# Substitutions in an antibody Fv modelled against an MmcQ-like protein

An aspartate on a helix of the target, an MmcQ-like protein from Pseudomonadota, sat in a cluster of side chains from the starting antibody's heavy chain. Structures and binding outcomes here are all predictions, untested by experiment.

Target: MNKHTVTEYLLKKPYTSVSQPFGEGVDVFKVKDKMFATFSLGSGKEKGTNGKMAGHYCINLKCEPNEALALRDIFDAVIPGYHMNKKLWNTVILDGSMPQGEIERMIDNSYLLVVSKMTKKDREIISIQL

Starting Fv: VH: QVQLQQSGPRLVRPSQTLSLTCAISGDSITTRGVIWNWIRQSPSRGLEWLGYTLYTKRWYNDYAVSVKSRITVNPDTSRNQFTLQLNSVTPEDTALYYCARSTLTTSFAYWGQGTLVTVSS VL: QSALTQPASVSGSPGQSITISCTGTSSDIGFLYFLSWYQQHPDKAPKVLLYYGDKRASGVSSRFSGSKSGNTASLTISGLQAEDQADYHCSSSETNFNWVFGGGTKLTVL

Co-folded model of the target and the binder:
Amino acid sequence: MNKHTVTEYLLKKPYTSVSQPFGEGVDVFKVKDKMFATFSLGSGKEKGTNGKMAGHYCINLKCEPNEALALRDIFDAVIPGYHMNKKLWNTVILDGSMPQGEIERMIDNSYLLVVSKMTKKDREIISIQL
Amino acid sequence: QVQLQQSGPRLVRPSQTLSLTCAISGDSITTRGVIWNWIRQSPSRGLEWLGYTLYTKRWYNDYAVSVKSRITVNPDTSRNQFTLQLNSVTPEDTALYYCARSTLTTSFAYWGQGTLVTVSS
Amino acid sequence: QSALTQPASVSGSPGQSITISCTGTSSDIGFLYFLSWYQQHPDKAPKVLLYYGDKRASGVSSRFSGSKSGNTASLTISGLQAEDQADYHCSSSETNFNWVFGGGTKLTVL
């Protein structure tokens, strides 16, 4: 998986936009006005990550807290959300160790979790496009 | 090839504990991220997921709300098997019981042969 | 908790296409996104056909396909064969690795 294929997968989600509100180097993906992913290249200066992010593209994704804990135990490439609420977010390190299907599932799950907390009107509008 | 072999009694009296065993070959019960499930099937309720055991760095368990107060799923790593215990059974627990293997990204691809358990006096 | 509703029975003739529906609640649209389909012949364990709504499991014929629209998922069987006579179940996982099954659909091939 590379930067282009991950960005394409994220953007194909209905009502998804990308911006750089934190400046160059961090892409923020929103469904309507709600963030569901961030995507960046690890610099190697990420505190508290044991250098795992260095030189790898990393995706921050929302996750139900109990599932988030289990995923961190299953996959070495899944760590507590970097610069995110660590209860609600994971960082997925794209170091080649993660199955593509699981990366895609985590992206889909983050998107759907964010949509599930929207108003009934917004959920209905988005569901038409799914 | 992963295979699941079930064993246990076919008749249990009301108020007793139903106990079933699922022996695993071709995989390990401690394979990280593999979910070991119990599912039952009856004419009145169809297929009903009951619960699982899952190993990562620790054991996780969860159970269906309908049976949560009465059920335990226990791994046995030395025998590479897992058990279902369902306490205080009634005739409504009469069903065909299956064990099944799933993962985070896949559905129930491997099933045991099934054990018909009758709860009757 | 969300329930999955299936028709009790459907029927078709050899060579036809048939569709079996599985309907969830409107508030659980993501619940249907991770839906699986199973085929079960008499006296046998269920066999997975599709997962993630439309992805075929290993060794499953391309005659089986899946789709979804709104809160309804559909299994389509094209080129119906006598061997397709079976019960069909939908299932979806919730967060925390829990599963729910639909009530099942009996397919009769006439």

Numbering runs sequentially along each chain. The aspartate, target Asp73, formed hydrogen bonds with heavy-chain Thr56 and Tyr60 and a salt bridge with heavy-chain Arg58. The light chain lay across target Glu67, Ala70, Asp108 and Leu112.

## 1. Light-chain Asn96→Lys

Asn96→Lys behaved in the prediction as a binder equivalent to the start. The CDR-L3 asparagine had only grazed target Glu64 and Glu67. Lysine lay against target Arg105 instead, while heavy-chain Leu104 lost contact with target Phe75. The new charge formed no salt bridge, and asparagine was kept.

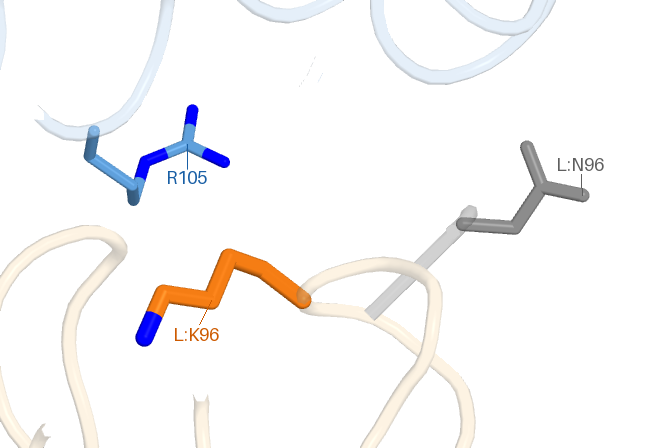
Light-chain Asn96→Lys near target Arg105, with the old binder laid onto the new pose, the old side chain gray, the new orange and the target blue. In every panel, a dashed line is a polar contact in that particular model; the description keeps to bonds found in a majority of the models.

## 2. Heavy-chain Thr105→Ile

In the Thr105→Ile variant, predicted recognition of the target was essentially unchanged. Both CDR-H3 side chains rested on target Glu102. Elsewhere, heavy-chain Arg32 gained bonds to target Asp76 and the Ile74 backbone, perhaps offset by contacts lost at target Asp73. Threonine stayed.

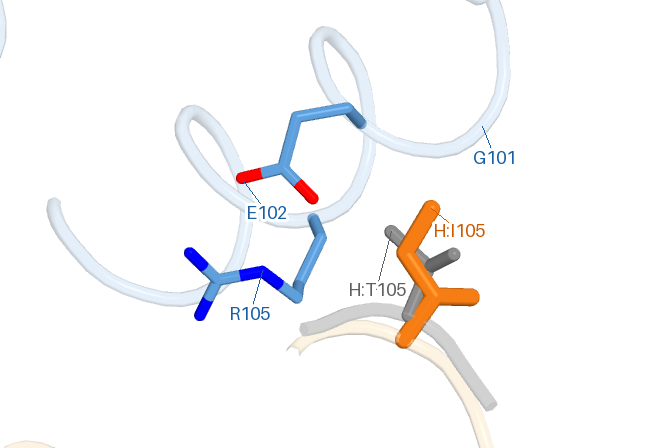
Heavy-chain Thr105→Ile beside target Gly101, Glu102 and Arg105.

## 3. Light-chain Tyr33→Glu

Compared with the start, the binder carrying Tyr33→Glu showed no real change in computed affinity. The CDR-L1 tyrosine had covered target Asp108 and Leu112. Glutamate kept the leucine contact, and heavy-chain Arg32 again gained polar partners. The ring appeared dispensable in this setting, but the substitution was not adopted.

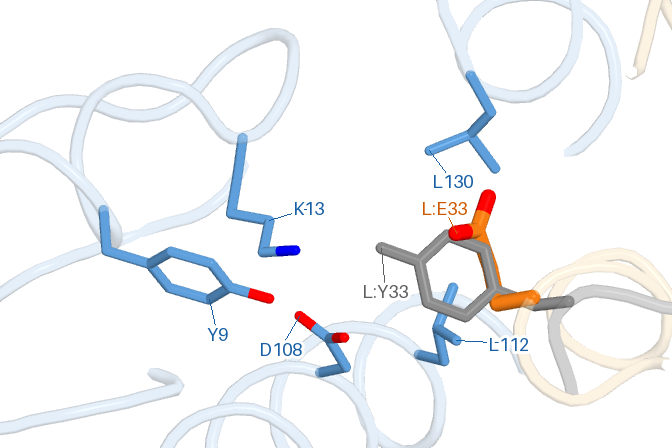
Light-chain Tyr33→Glu near target Asp108, Leu112 and Leu130.

## 4. Light-chain Ile29→Glu

The verdict on Ile29→Glu was a large predicted loss. The CDR-L1 isoleucine had touched target Ser127, but the variant could not be placed reliably on the target, so contacts cannot explain the result. Replacing a nonpolar side chain with a charge may have unsettled the loop. The start remained the best design so far.

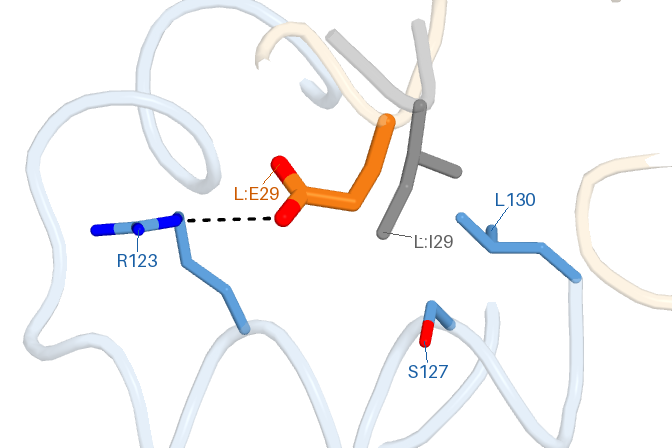
Light-chain Ile29→Glu with target Arg123, Ser127 and Leu130.

## 5. Heavy-chain Gly33→Ala / light-chain Thr95→Gly

Put briefly, the prediction for Gly33→Ala/Thr95→Gly was much better. In CDR-H1, alanine's methyl group settled against target Ile74, which glycine had scarcely reached. In CDR-L3, position 95 stayed at the fringe of target Glu64 and Glu67, but neighbouring light-chain Asn96 gained a hydrogen bond to the Glu67 backbone. Added hydrophobic contact, a more pliable loop, or both could have been responsible. The pair was carried forward.

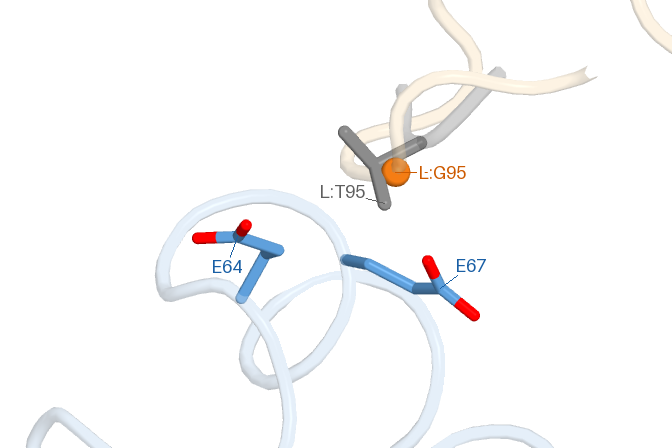
Light-chain Thr95→Gly beside target Glu64 and Glu67.

## 6. Heavy-chain Thr105→Leu

The modelled affinity of Thr105→Leu, set against the best design so far, came out ahead. Threonine now only brushed target Glu102 and Arg105, whereas leucine fitted against target Gly101 and Arg105. Light-chain Tyr52 also gained a hydrogen bond to target Asp108. Since isoleucine had made no difference in the starting background, shape probably mattered beyond hydrophobicity: leucine branches farther from the backbone. It was retained.

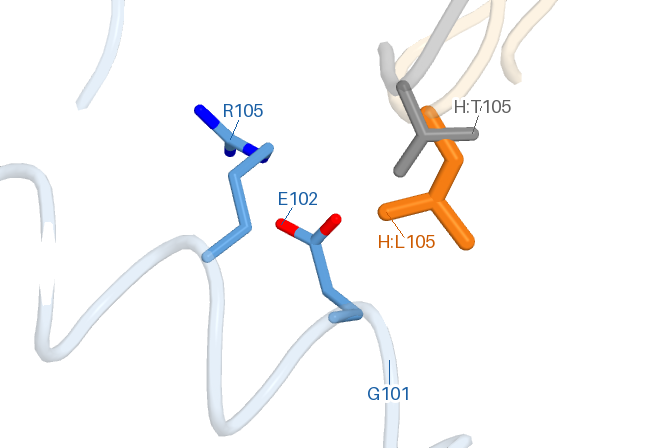
Heavy-chain Thr105→Leu with target Gly101, Glu102 and Arg105.

## 7. Heavy-chain Leu105→Ile / light-chain Phe34→Tyr

Leu105→Ile/Phe34→Tyr behaved as a compromised binder in the prediction. Isoleucine kept target Gly101 but exchanged Arg105 for Glu102. The CDR-L1 phenylalanine had lain across target Asp108, Asn109 and Leu112; tyrosine instead met target Arg105 and hydrogen-bonded to the Asn109 backbone. Either rearrangement could have caused the loss, and neither substitution was kept.

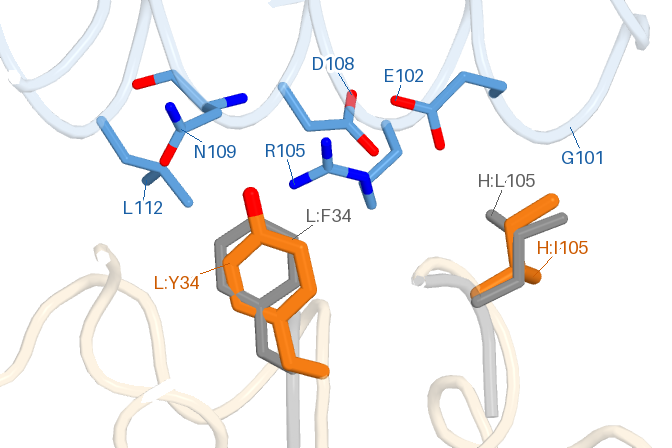
Light-chain Phe34→Tyr and heavy-chain Leu105→Ile near target Gly101, Arg105, Asn109 and Leu112.

## 8. Light-chain Gly30→Arg

Compared with the best design so far, Gly30→Arg showed a gain in predicted affinity. The CDR-L1 glycine had hardly reached target Leu112. Arginine lay against that leucine, formed a salt bridge with target Glu64 and hydrogen-bonded to target Asn109. Its aliphatic stem and charged tip seemed well matched to this mixed surface, and it was carried forward.

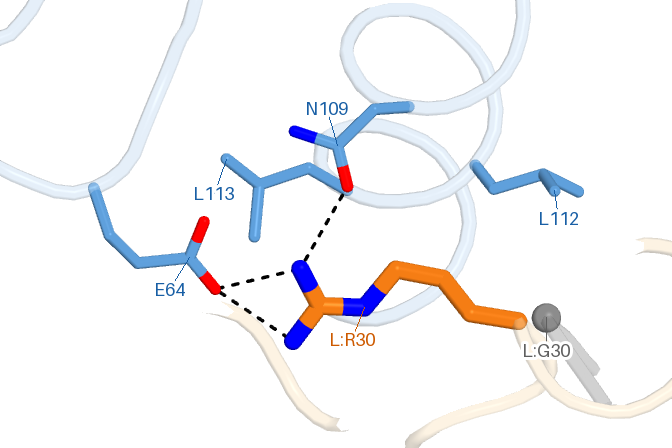
Light-chain Gly30→Arg among target Glu64, Asn109, Leu112 and Leu113.

## 9. Light-chain Tyr33→Gly

For Tyr33→Gly, the computed verdict was a loss. Tyrosine had spanned target Asp108, Leu112 and Leu130, while glycine merely skimmed Leu112. The bond from light-chain Tyr52 to target Asp108 also disappeared. Glutamate's earlier tolerance suggested that reaching Leu112 mattered more than aromaticity, although glycine may also have loosened the loop. Tyrosine stayed.

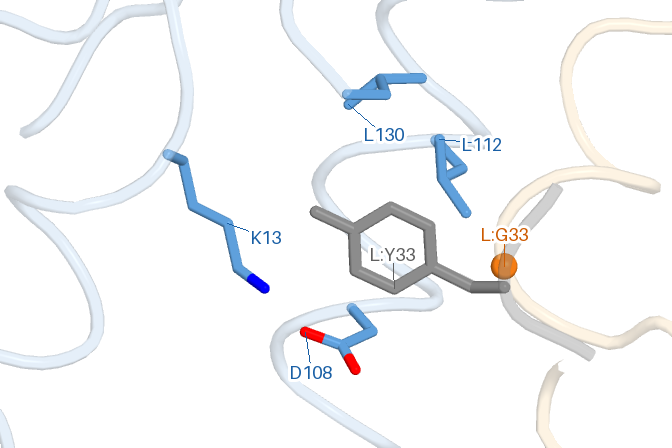
Light-chain Tyr33→Gly near target Lys13, Asp108, Leu112 and Leu130.

## 10. Light-chain Phe34→Leu

In a word, the prediction for Phe34→Leu was worse. Phenylalanine had contacted target Arg105, Asp108, Asn109 and Leu112 along one helix face, and leucine held none of them steadily. New contacts elsewhere in CDR-L1 did not compensate. The broad ring apparently supplied reach that a smaller hydrophobic group lacked, and it was kept.

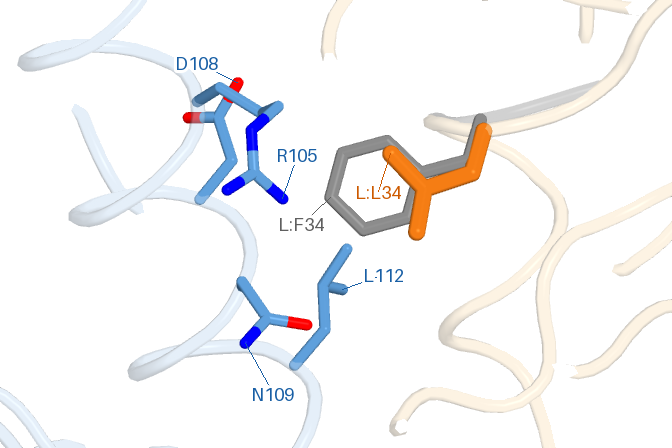
Light-chain Phe34→Leu opposite target Arg105, Asp108, Asn109 and Leu112.

## 11. Light-chain Phe97→His

The expected affinity of Phe97→His came out far behind the best design so far. The CDR-L3 phenylalanine had rested on target Glu67 and Ala70, but histidine only grazed Glu67. Heavy-chain Tyr60 and Leu104 also lost target Leu69 and Leu71, respectively. The smaller, more polar ring probably seated this helix less well against both chains, and it was discarded.

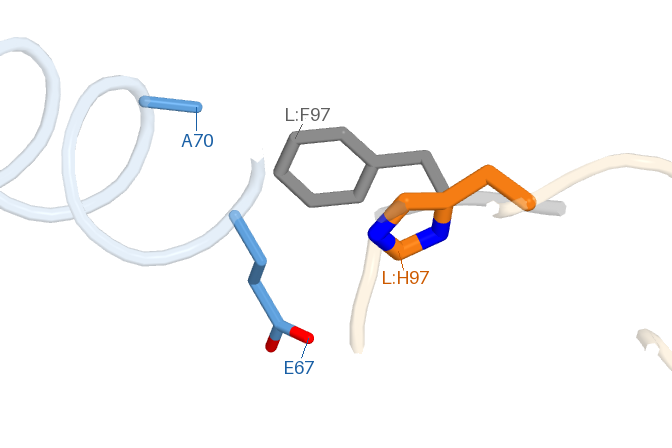
Light-chain Phe97→His beside target Glu67 and Ala70.

## 12. Light-chain Asp28→Glu/Phe97→Tyr

Asp28→Glu/Phe97→Tyr was modelled as a severely compromised binder. In CDR-L1, glutamate lost the aspartate's faint contact with target Ser116. Tyrosine kept target Glu67 but not Ala70, and heavy-chain Leu104 again parted from target Leu71. The resemblance to the histidine design suggested that polarity on this ring was unwelcome, but the two substitutions were not tested separately. Both were dropped.

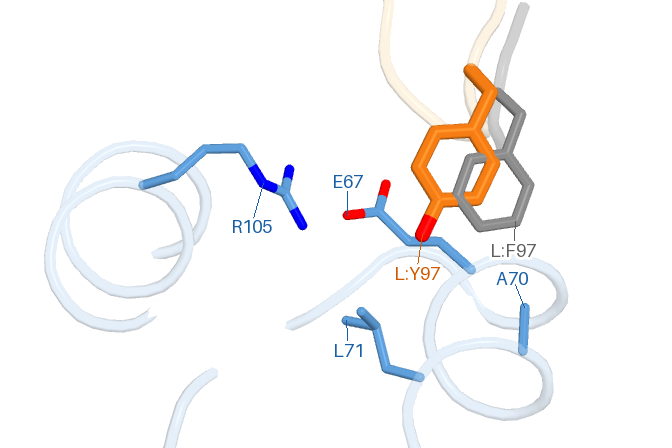
Light-chain Phe97→Tyr with target Glu67, Ala70, Leu71 and Arg105.

## 13. Heavy-chain Leu104→Gly

In the Leu104→Gly variant, predicted recognition was far poorer. The CDR-H3 leucine had nestled among target Leu71, Ile74, Phe75 and Glu102. Glycine made no lasting contact, presumably leaving this largely hydrophobic patch unfilled. The salt bridge from heavy-chain Arg58 to target Asp73 was lost too. Leucine was retained.

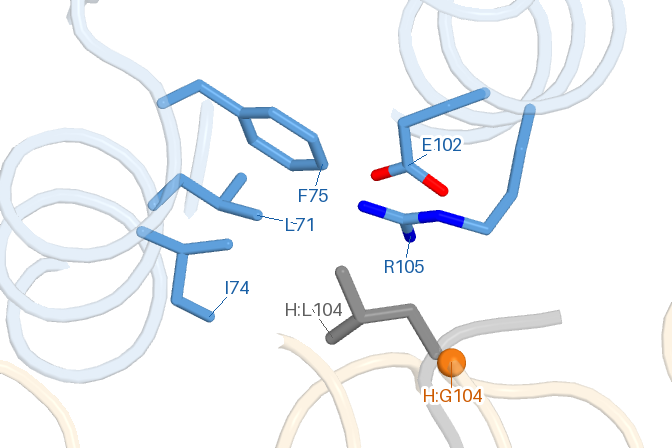
Heavy-chain Leu104→Gly facing target Leu71, Ile74, Phe75 and Glu102.

## 14. Heavy-chain Leu104→Phe

Compared with the best design so far, Leu104→Phe showed little change in computed affinity. Phenylalanine preserved leucine's contacts and added target Arg105. Read alongside glycine, this suggested that the patch needed hydrophobic bulk but that leucine already supplied enough. Leucine stayed.

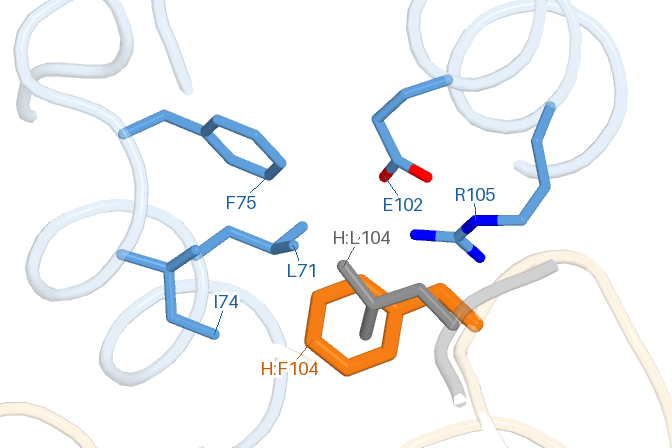
Heavy-chain Leu104→Phe among target Leu71, Ile74, Phe75, Glu102 and Arg105.

## 15. Heavy-chain Tyr60→Val

The verdict on Tyr60→Val was a large predicted loss. The CDR-H2 tyrosine had lain along target Leu69, Ala70 and Asp73, hydrogen-bonding to the Leu69 backbone and to Asp73. Valine, short and without a polar group, held none of these, and light-chain Asn96 lost its hold on target Asn66. Lost packing and lost hydrogen bonds probably both contributed. Tyrosine was kept.

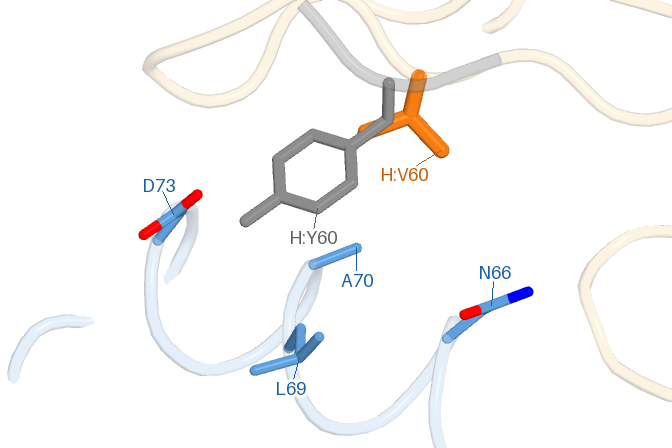
Heavy-chain Tyr60→Val near target Asn66, Leu69, Ala70 and Asp73.

## 16. Light-chain Arg30→Ile

In short, the prediction for Arg30→Ile was much worse. Isoleucine touched target Leu112, Val115 and Leu130 but gave up arginine's bonds to target Glu64 and Asn109. Light-chain Ile29 and Tyr33 meanwhile lost contacts on that same nonpolar surface. Isoleucine thus seemed to displace its neighbours while sacrificing polar interactions, and arginine remained.

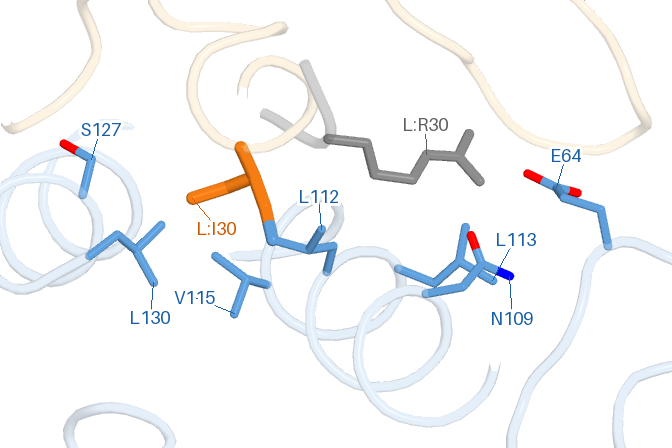
Light-chain Arg30→Ile with target Glu64, Asn109, Leu112, Val115 and Leu130.

## What the target wants from a binder

The best design overall was design 8, combining heavy-chain Gly33→Ala/Thr105→Leu with light-chain Gly30→Arg/Thr95→Gly. Its interface was modelled with confidence, and its predicted binding was far better than that of the start.

Final Fv: VH: QVQLQQSGPRLVRPSQTLSLTCAISGDSITTRAVIWNWIRQSPSRGLEWLGYTLYTKRWYNDYAVSVKSRITVNPDTSRNQFTLQLNSVTPEDTALYYCARSTLLTSFAYWGQGTLVTVSS VL: QSALTQPASVSGSPGQSITISCTGTSSDIRFLYFLSWYQQHPDKAPKVLLYYGDKRASGVSSRFSGSKSGNTASLTISGLQAEDQADYHCSSSEGNFNWVFGGGTKLTVL

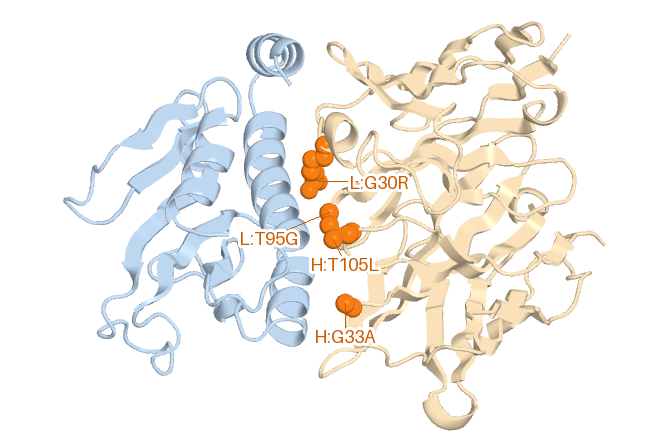
The final complex, with the target pale blue, the binder pale orange and side chains that differ from the start as orange spheres.

Along the helix bearing target Asp73, the predictions favored three anchors: a tyrosine at heavy-chain 60 for packing and hydrogen bonding, a bulky hydrophobe such as leucine or phenylalanine at heavy-chain 104, and a nonpolar aromatic ring at light-chain 97. Alanine at heavy-chain 33 and glycine at light-chain 95 were favored as a pair.

Along the helix bearing target Arg105 and Leu112, they favored leucine at heavy-chain 105, phenylalanine at light-chain 34, and a side chain at light-chain 33 long enough to meet that target leucine. Arginine at light-chain 30 linked this surface to target Glu64.

The predictions argued against stripping down the anchors or light-chain Tyr33 and Phe34, putting histidine at light-chain 97 or glutamate at light-chain 29, and trading the polar bonds of light-chain Arg30 for hydrophobic contact alone.